The target was a polymerase nucleotidyl transferase domain-containing protein from Cytophagales. Its binding site was a largely hydrophobic helical surface, together with neighbouring loop and strand residues.

Target sequence: MDGKQIKELLKANKEHLFVTYPLASLALFGSYAEGTEIEDSDVDILVEFKQPVGFEFIDLSIELENLLQKPVDLVTRQAIKPKLMPYITRQLYYV

The binder was a 120-residue nanobody (VHH), with this starting sequence: QVQLVESGGGLVQAGGSLRLSCAASGSGFSVLAMGWYRQAPGKQRELVAAIDDDGIIKYGDFVKGRFTISRGNAKNTVYLQMNSLSVEDTAVYYCAALVVDVPGRRKLYWGQGTQVTVSS

Structure prediction before any mutation:
């Protein structure tokens, strides 16, 4: 499954994900967003929640892995070093 | 790096009990949540029980009061007491830990899983 197929699958499930989880935004970044992935690449997903979460982070990670059938590296915006934000922002694909 | 070590699985007769344990080992992290998820052949991984750093507990609907999650004093260890087991509880049980290992970064770690088999 390539980055285009991942984007299509995320878009097709957007309504369900945003109804089920308290999401403010969800975006693909990294190799799958840029089309530079290898077969064993993790799918990098940037998430922003409307309020602090604990269990919902785990539940979302599992649902995304089941949906995409690939390992998912789920990252909050606060985890991104300021130096890297310009590079990541350029490659974001918002769902 | 965080490693999760599970124990306590095995073969048990229907109506029996098992106690699962999971310890998160390593340095330079704090635990936001830990829990147990299970996966039977042909099914998706599903929540069994989880506990967060505030002590809030969540159970899967199928648990129906039969299982109890608890936490060790150091908050890096969780236990799952499983009572009144039935054949439908047969699955691989995975420990999960949501941690903060660098400022601002949350990361989910999984154990290798422990098999629980309930015979009739």
């Amino acid at each position: 499954m390539d980055g285009k197929q991942i984007k299509e699958l995320l878009k097709a499930n957007k309504e369900h994900l945003f109804v089920t989880y308290p999401l403010a935004s969800l975006a693909l970044f990294g190799s799958y967003a840029e089309g530079t992935e290898i077969e064993d690449s993790d799918v990098d997903i940037l998430v922003e929640f409307k309020q602090p979460v604990g269990f919902e982070f785990i539940d979302l990670s599992i649902e995304l892995e089941n949906l995409l059938q690939k390992p998912v590296d789920l990252v909050t915006r606060q985890a991104i070093k300021p130096k890297l934000m310009p590079y990541i922002t350029r490659q974001l694909y918002y769902v | 790096q965080v490693q999760l070590v599970e124990s306590g699985g095995g073969l048990v007769q229907a109506g029996g009990s098992l106690r699962l344990s999971c310890a998160a080992s390593g340095s330079g992290f704090s635990v936001l949540a830990m829990g147990w998820y299970r996966q039977a052949p042909g099914k998706q991984r599903e929540l069994v029980a989880a506990i967060d750093d505030d002590g809030i507990i969540k159970y899967g609907d199928f648990v129906k009061g039969r299982f109890t999650i608890s936490r060790g004093n150091a908050k890096n260890t969780v236990y799952l007491q499983m009572n009144s087991l039935s054949v439908e509880d047969t699955a691989v049980y995975y420990c999960a830990a949501l941690v903060v290992d660098v400022p601002g970064r949350r990361k989910l770690y999984w154990g290798q899983g422990t098999q629980v088999t309930v015979s009739s």

All structures and outcomes here were computed, and none was measured in an assay. Numbering is sequential along each chain and follows no antibody scheme.

In the starting model, the binder's Ala33, Ala50, Asp52 and Lys58 gathered around target Phe55. CDR3 covered target Gly54, Phe57 and Ile58 and reached across to Thr76 and Ala79. From the binder's framework, Tyr37 and Trp110 met target Ile62, and Gln44 met target Asn66. Each step made one mutation in the parent sequence, meaning the best design up to that point.

Step 1 made Arg105→Ala in CDR3, where the arginine had rested against target Ala79. The binder ended up with far better predicted binding. The alanine touched both Gln78 and Ala79 of the target, while the binder's adjacent Arg106 gained packing and a backbone hydrogen bond with target Thr76. A small side chain probably let the loop settle closer to the surface. The mutation was carried forward.

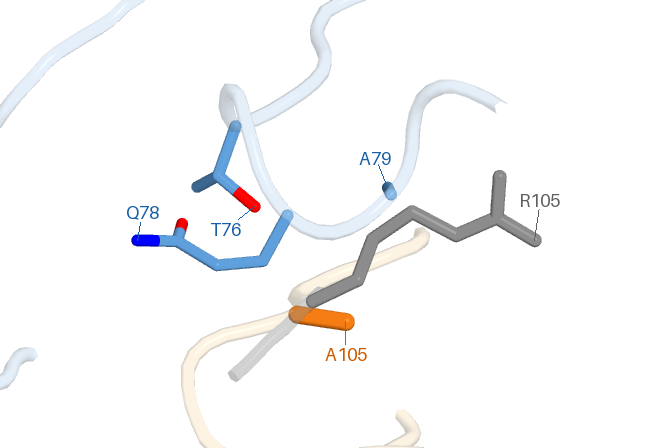
Arg105→Ala near target Thr76, Gln78 and Ala79, with the old binder laid onto the new pose, the old side chain in gray, the new one in orange and target residues in blue. These views use one predicted model apiece and draw its polar contacts as dashes; only those that persist from model to model count as bonds in the text.

Step 2 made Arg106→Leu. This CDR3 arginine had lain against target Phe57 and Thr76 and hydrogen-bonded to the backbone of target Val53. With leucine there, the complex was predicted to be more stable. The bond to Val53 disappeared, but the packing and the backbone bond to Thr76 remained. A compact hydrocarbon side chain may have suited the aromatic ring of Phe57 better than a flexible, charged one. Leu106 joined the parent sequence.

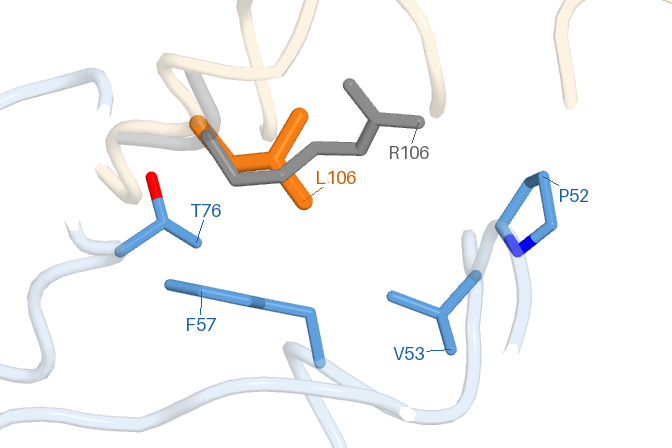
Arg106→Leu with target Pro52, Val53, Phe57 and Thr76.

Step 3 made Ala50→Tyr in CDR2, where the alanine had touched target Phe55. This variant's modelled interface bound worse, and Ala50 stayed. The tyrosine reached target Gly54, Phe55 and Ile58 and hydrogen-bonded to the Phe55 backbone, and binder Trp110 picked up target Ile58. However, the binder's Ala33, Asp52 and Ile56 all lost contact with Phe55. The bulky ring seemed to make its own contacts at its neighbours' expense.

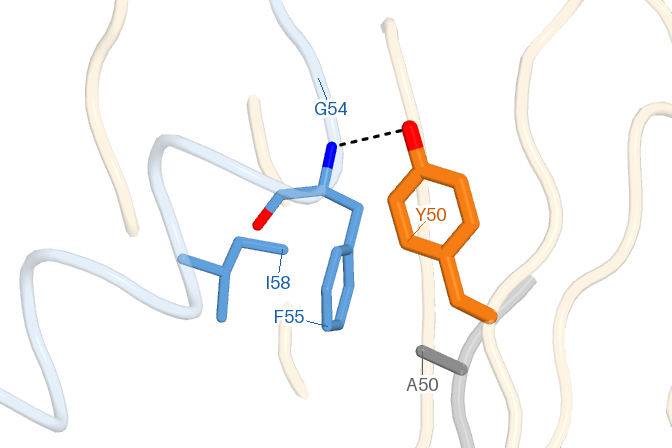
Ala50→Tyr with target Gly54, Phe55 and Ile58.

Step 4 replaced the same alanine beside target Phe55, this time as Ala50→Asn. The binder's predicted hold on the target remained about as it was. Asparagine kept the Phe55 contact, although binder Ile56 lost its own. The position apparently had room for a modest side chain but gained nothing from it, and the parent sequence was unchanged.

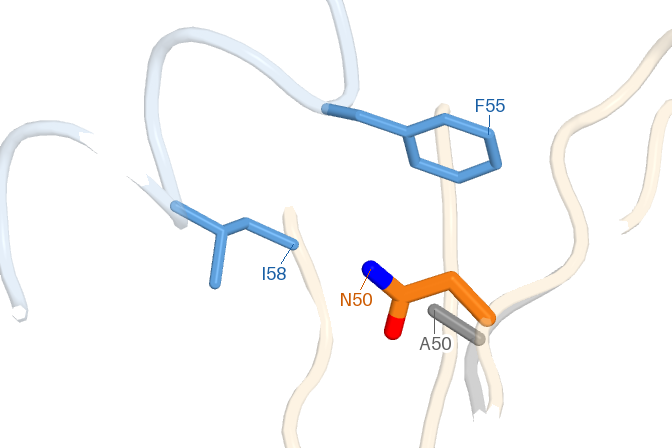
Ala50→Asn with target Phe55 and Ile58.

Step 5 made Ala105→Asp, at the alanine that touched target Gln78 and Ala79. The substitution reduced predicted affinity and was dropped. Aspartate contacted only Ala79, and binder Leu106 lost its backbone hydrogen bond to target Thr76. The larger, charged group probably kept the loop from seating closely.

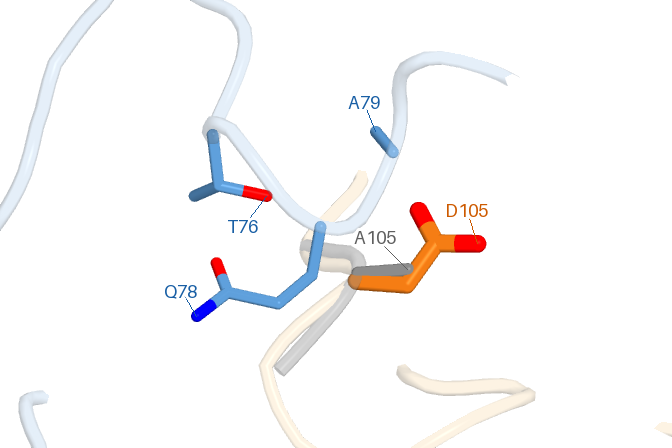
Ala105→Asp with target Thr76, Gln78 and Ala79.

Step 6 made Leu98→Ile in CDR3, where the leucine had spanned target Gly54, Phe57 and Ile58. The modelled complex suggested looser binding than with the parent sequence. Isoleucine no longer reached Gly54, and binder Ile56 came away from target Phe55. The two side chains are equal in size, so shape was the likely cause, as isoleucine branches nearer the backbone. Leu98 was retained.

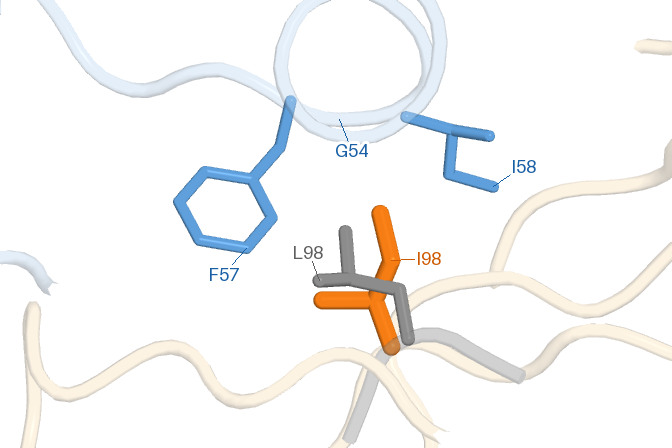
Leu98→Ile with target Gly54, Phe57 and Ile58.

Step 7 made Ala105→Met, again at the residue facing target Gln78 and Ala79. Predicted binding ended up far worse, and the alanine stayed. Methionine kept only the Ala79 contact, and the backbone bond between binder Leu106 and target Thr76 was lost. That bond was absent with arginine, aspartate and methionine alike at position 105, which pointed to size more than charge as the obstacle.

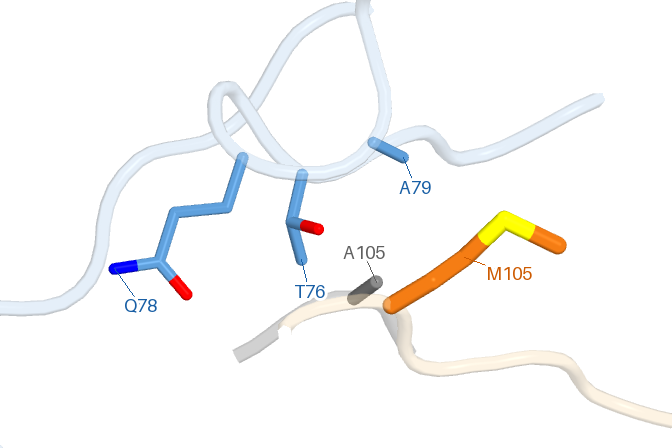
Ala105→Met with target Thr76, Gln78 and Ala79.

Step 8 made Leu108→Val in CDR3, where the leucine had sat on target Phe57 and Ile58. With this mutation the complex was computed to be less stable, so it was set aside. Valine still touched both residues, and binder Trp110 gained contact with target Ile58. The contacts alone did not explain the decline, though the shorter side chain may have filled the space less well.

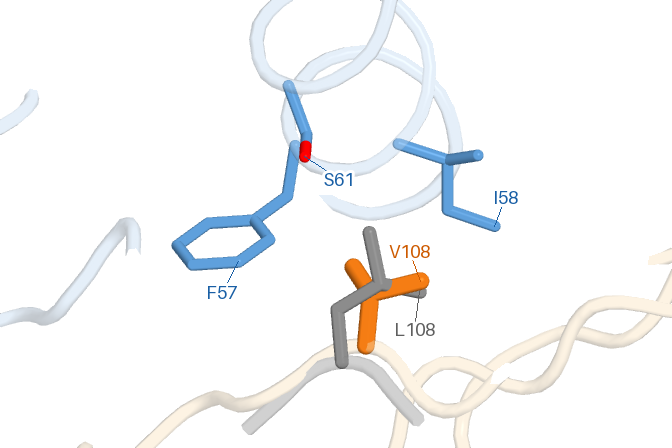
Leu108→Val with target Phe57, Ile58 and Ser61.

Step 9 made Lys58→Val in CDR2. The lysine had leaned on target Phe55 and formed a salt bridge with target Asp59. The variant's interface was predicted to bind much like that of the parent sequence, which kept its lysine. Valine preserved the Phe55 contact without the salt bridge, suggesting that the charge pair contributed little overall.

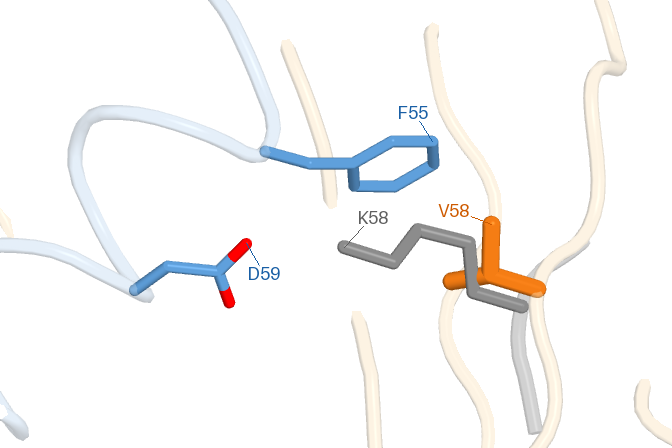
Lys58→Val with target Phe55 and Asp59.

Step 10 made Lys107→Val, at a CDR3 residue with no lasting contact with the target. This left the computed hold essentially where it had been, and the mutation was not kept. Valine found no consistent partner either, so the side chain probably lay outside the interface despite its well-engaged neighbours.

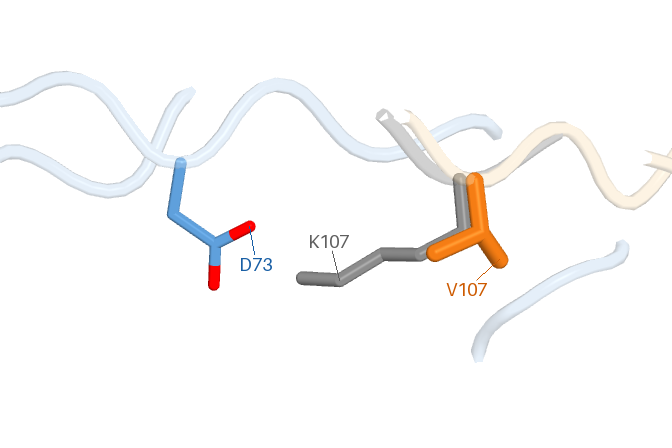
Lys107→Val with target Asp73.

Step 11 made Ala33→Val in CDR1, where the alanine had contacted only target Phe55. The substitution enhanced predicted affinity. Valine held that contact and added target Gly54 and Ile58. Its two extra methyl groups probably filled spare room against the hydrophobic helix without displacing nearby binder residues. Val33 entered the parent sequence alongside Ala105 and Leu106.

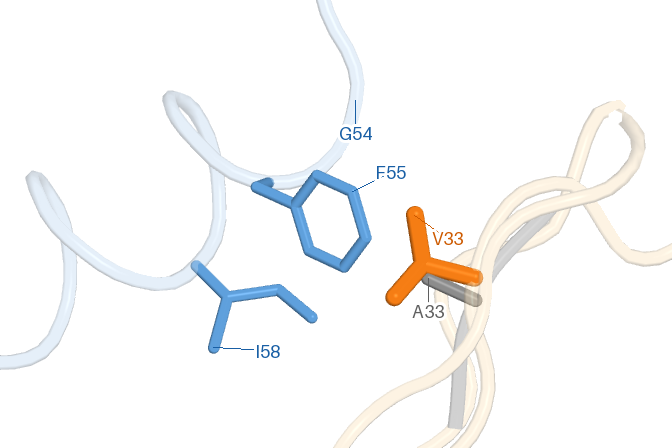
Ala33→Val with target Gly54, Phe55 and Ile58.

Step 12 made Asp52→Thr in CDR2, at an aspartate bordering target Phe55. The modelled complex indicated no real change in binding, and Asp52 remained. Threonine made the same contact, so a negative charge appeared unnecessary there.

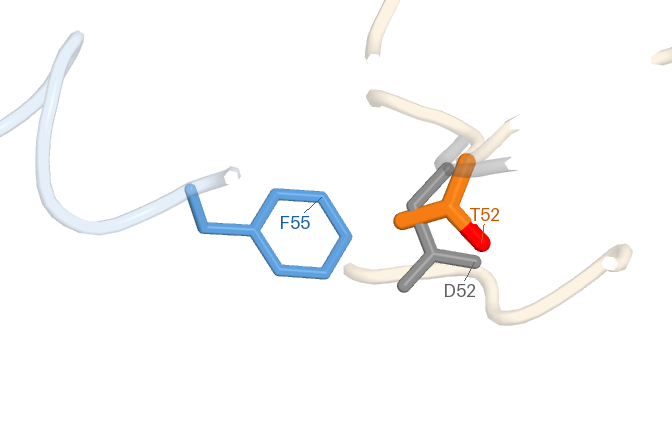
Asp52→Thr with target Phe55.

Step 13 made Ile51→Phe, at a CDR2 residue that had only grazed target Phe55. The binder was predicted to bind about as well as before. Phenylalanine was just as marginal to the interface, while binder Ala50 and Ile56 lost their contacts with Phe55, which suggested that those two contacts mattered little. The mutation was not adopted.

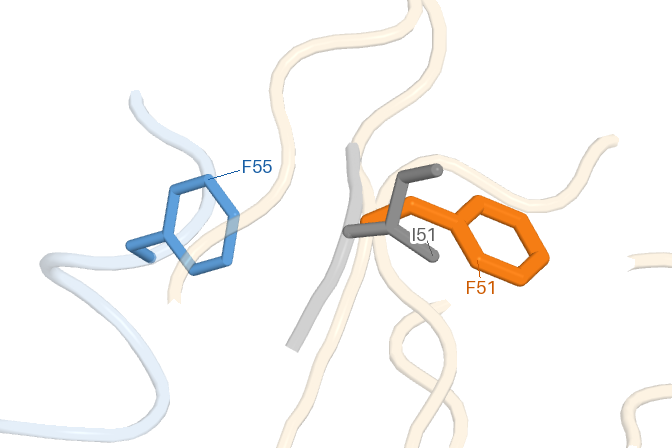
Ile51→Phe with target Phe55.

Step 14 made Lys58→Met. In the current parent sequence, this lysine touched target Phe55 but no longer showed the salt bridge to target Asp59. With methionine, the complex was expected to be about as stable as before, and Lys58 stayed. The Phe55 contact persisted, as it had with valine, so the hydrocarbon portion of any of the three side chains seemed sufficient.

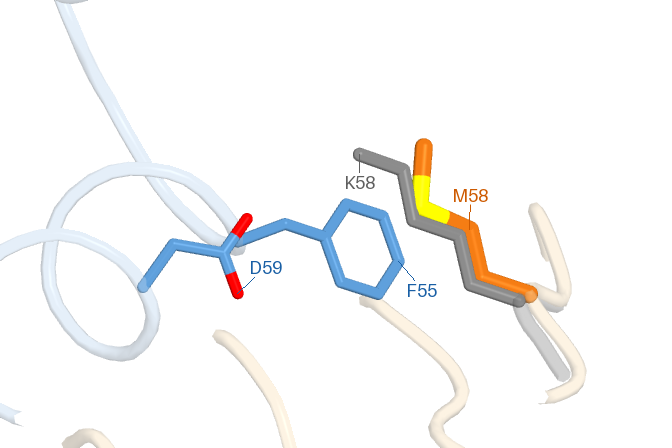
Lys58→Met with target Phe55 and Asp59.

Step 15 made Leu32→Gln in CDR1, where the leucine had brushed target Val53. The variant's modelled interface bound no differently to speak of, and Leu32 was retained. Glutamine also scarcely reached Val53, so the position was probably too peripheral for polarity to count.

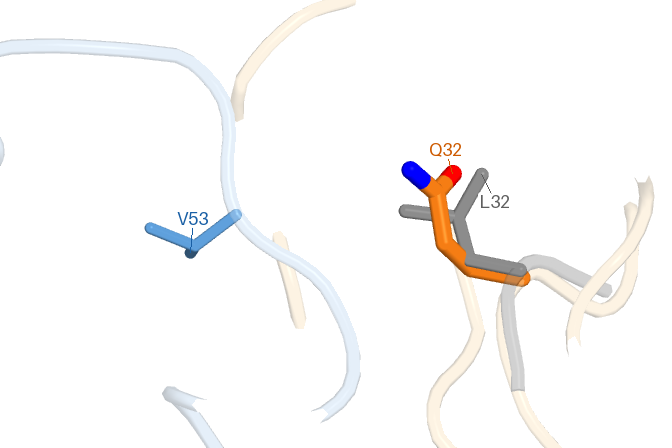
Leu32→Gln with target Val53.

Step 16 repeated Leu108→Val with Val33 now present, the leucine still lying on target Phe57 and Ile58. The mutation left the predicted hold looser and was discarded. Valine again kept both contacts, so any packing deficit was subtler than a lost partner. The same result in two backgrounds supported a preference for leucine's longer reach.

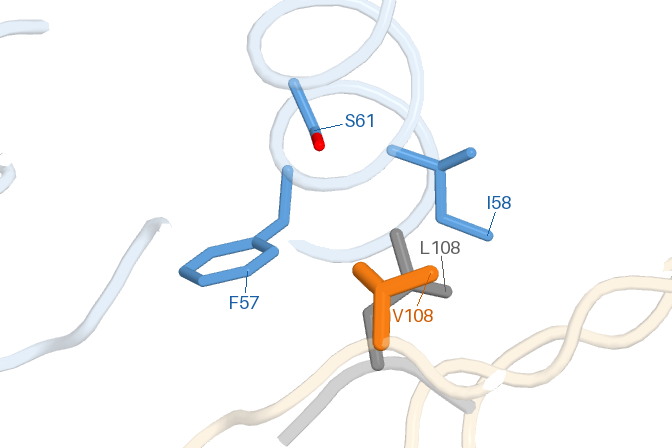
Leu108→Val with target Phe57, Ile58 and Ser61.

Step 17 made Leu108→Gly, replacing that same leucine on target Phe57 and Ile58. The substitution sharply reduced predicted affinity, and Leu108 stayed. Glycine lost Ile58 and made only a glancing contact with Phe57. The order of leucine, then valine, then glycine was consistent with a need for hydrophobic bulk here, and glycine may also have made the loop more flexible.

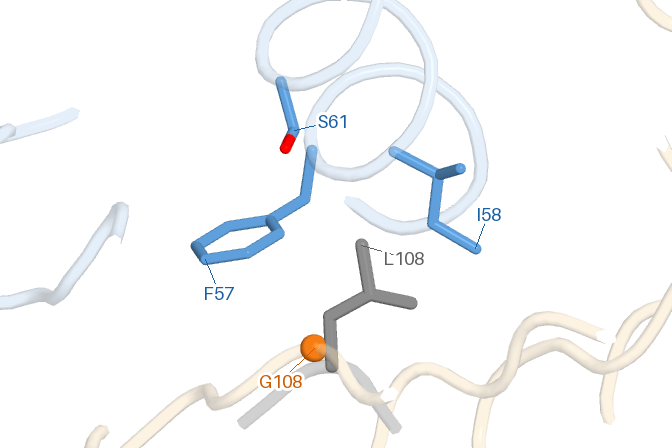
Leu108→Gly with target Phe57, Ile58 and Ser61.

Step 18 made Ile56→Tyr in CDR2, where the isoleucine had rested on target Phe55. The modelled complex suggested that binding was largely unchanged, and the mutation was not carried forward. Tyrosine hardly touched Phe55, a further sign that this particular contact was dispensable.

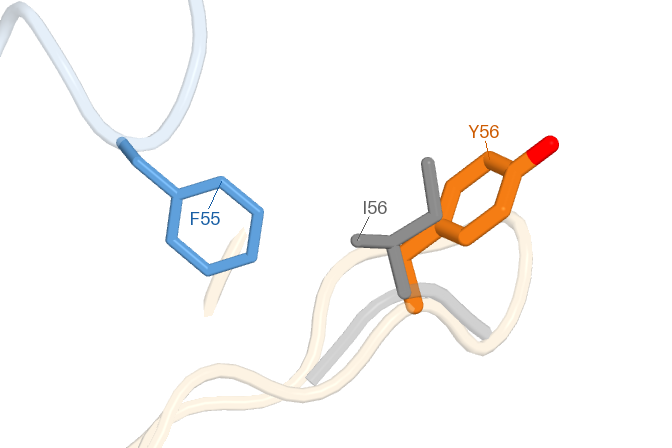
Ile56→Tyr with target Phe55.

Step 19 made Ile51→Leu, at the residue just within reach of target Phe55. Predicted binding ended up about the same, and Ile51 stayed. Like isoleucine and phenylalanine, leucine only skimmed Phe55, which probably explained the lack of effect.

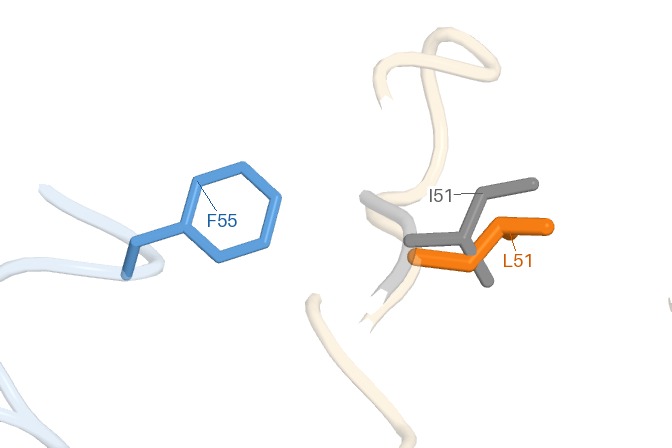
Ile51→Leu with target Phe55.

The best design overall was the step 11 variant, carrying Ala33→Val, Arg105→Ala and Arg106→Leu. It was predicted to bind far better than the starting design, and its interface was modelled with confidence.

Final sequence: QVQLVESGGGLVQAGGSLRLSCAASGSGFSVLVMGWYRQAPGKQRELVAAIDDDGIIKYGDFVKGRFTISRGNAKNTVYLQMNSLSVEDTAVYYCAALVVDVPGALKLYWGQGTQVTVSS

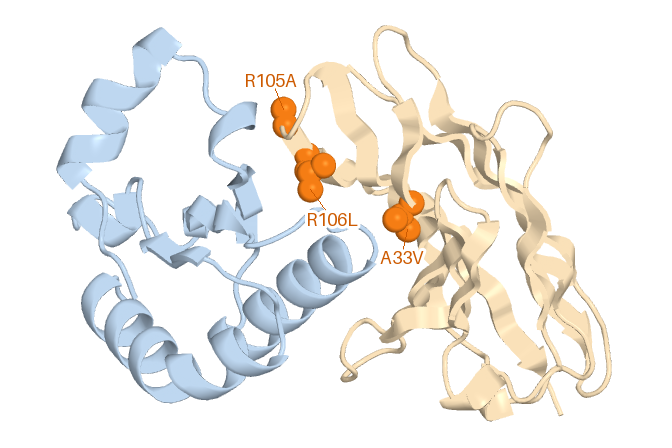
The whole final complex, with the target in pale blue, the binder in pale orange and the side chains that differ from the start as orange spheres.

Overall, the predictions favoured closely fitted aliphatic side chains over the target's Gly54, Phe55, Phe57 and Ile58: valine at binder position 33 and leucines at 98, 106 and 108. They also favoured alanine at binder position 105, which appeared to let Leu106 join Gly104 in backbone hydrogen bonding to target Thr76. The framework's Tyr37 and Trp110 covered target Ile58 and Ile62, and its Gln44 hydrogen-bonded to target Asn66, although no mutation tested these three.

The predictions disfavoured larger residues at binder position 105, shorter ones at 108, isoleucine at 98 and a bulky ring at 50. Binder positions 32, 51, 52, 56, 58 and 107 tolerated the replacements tried without benefit. In these models, the target rewarded snug hydrophobic packing and a closely seated CDR3 backbone more than salt bridges or side-chain hydrogen bonds.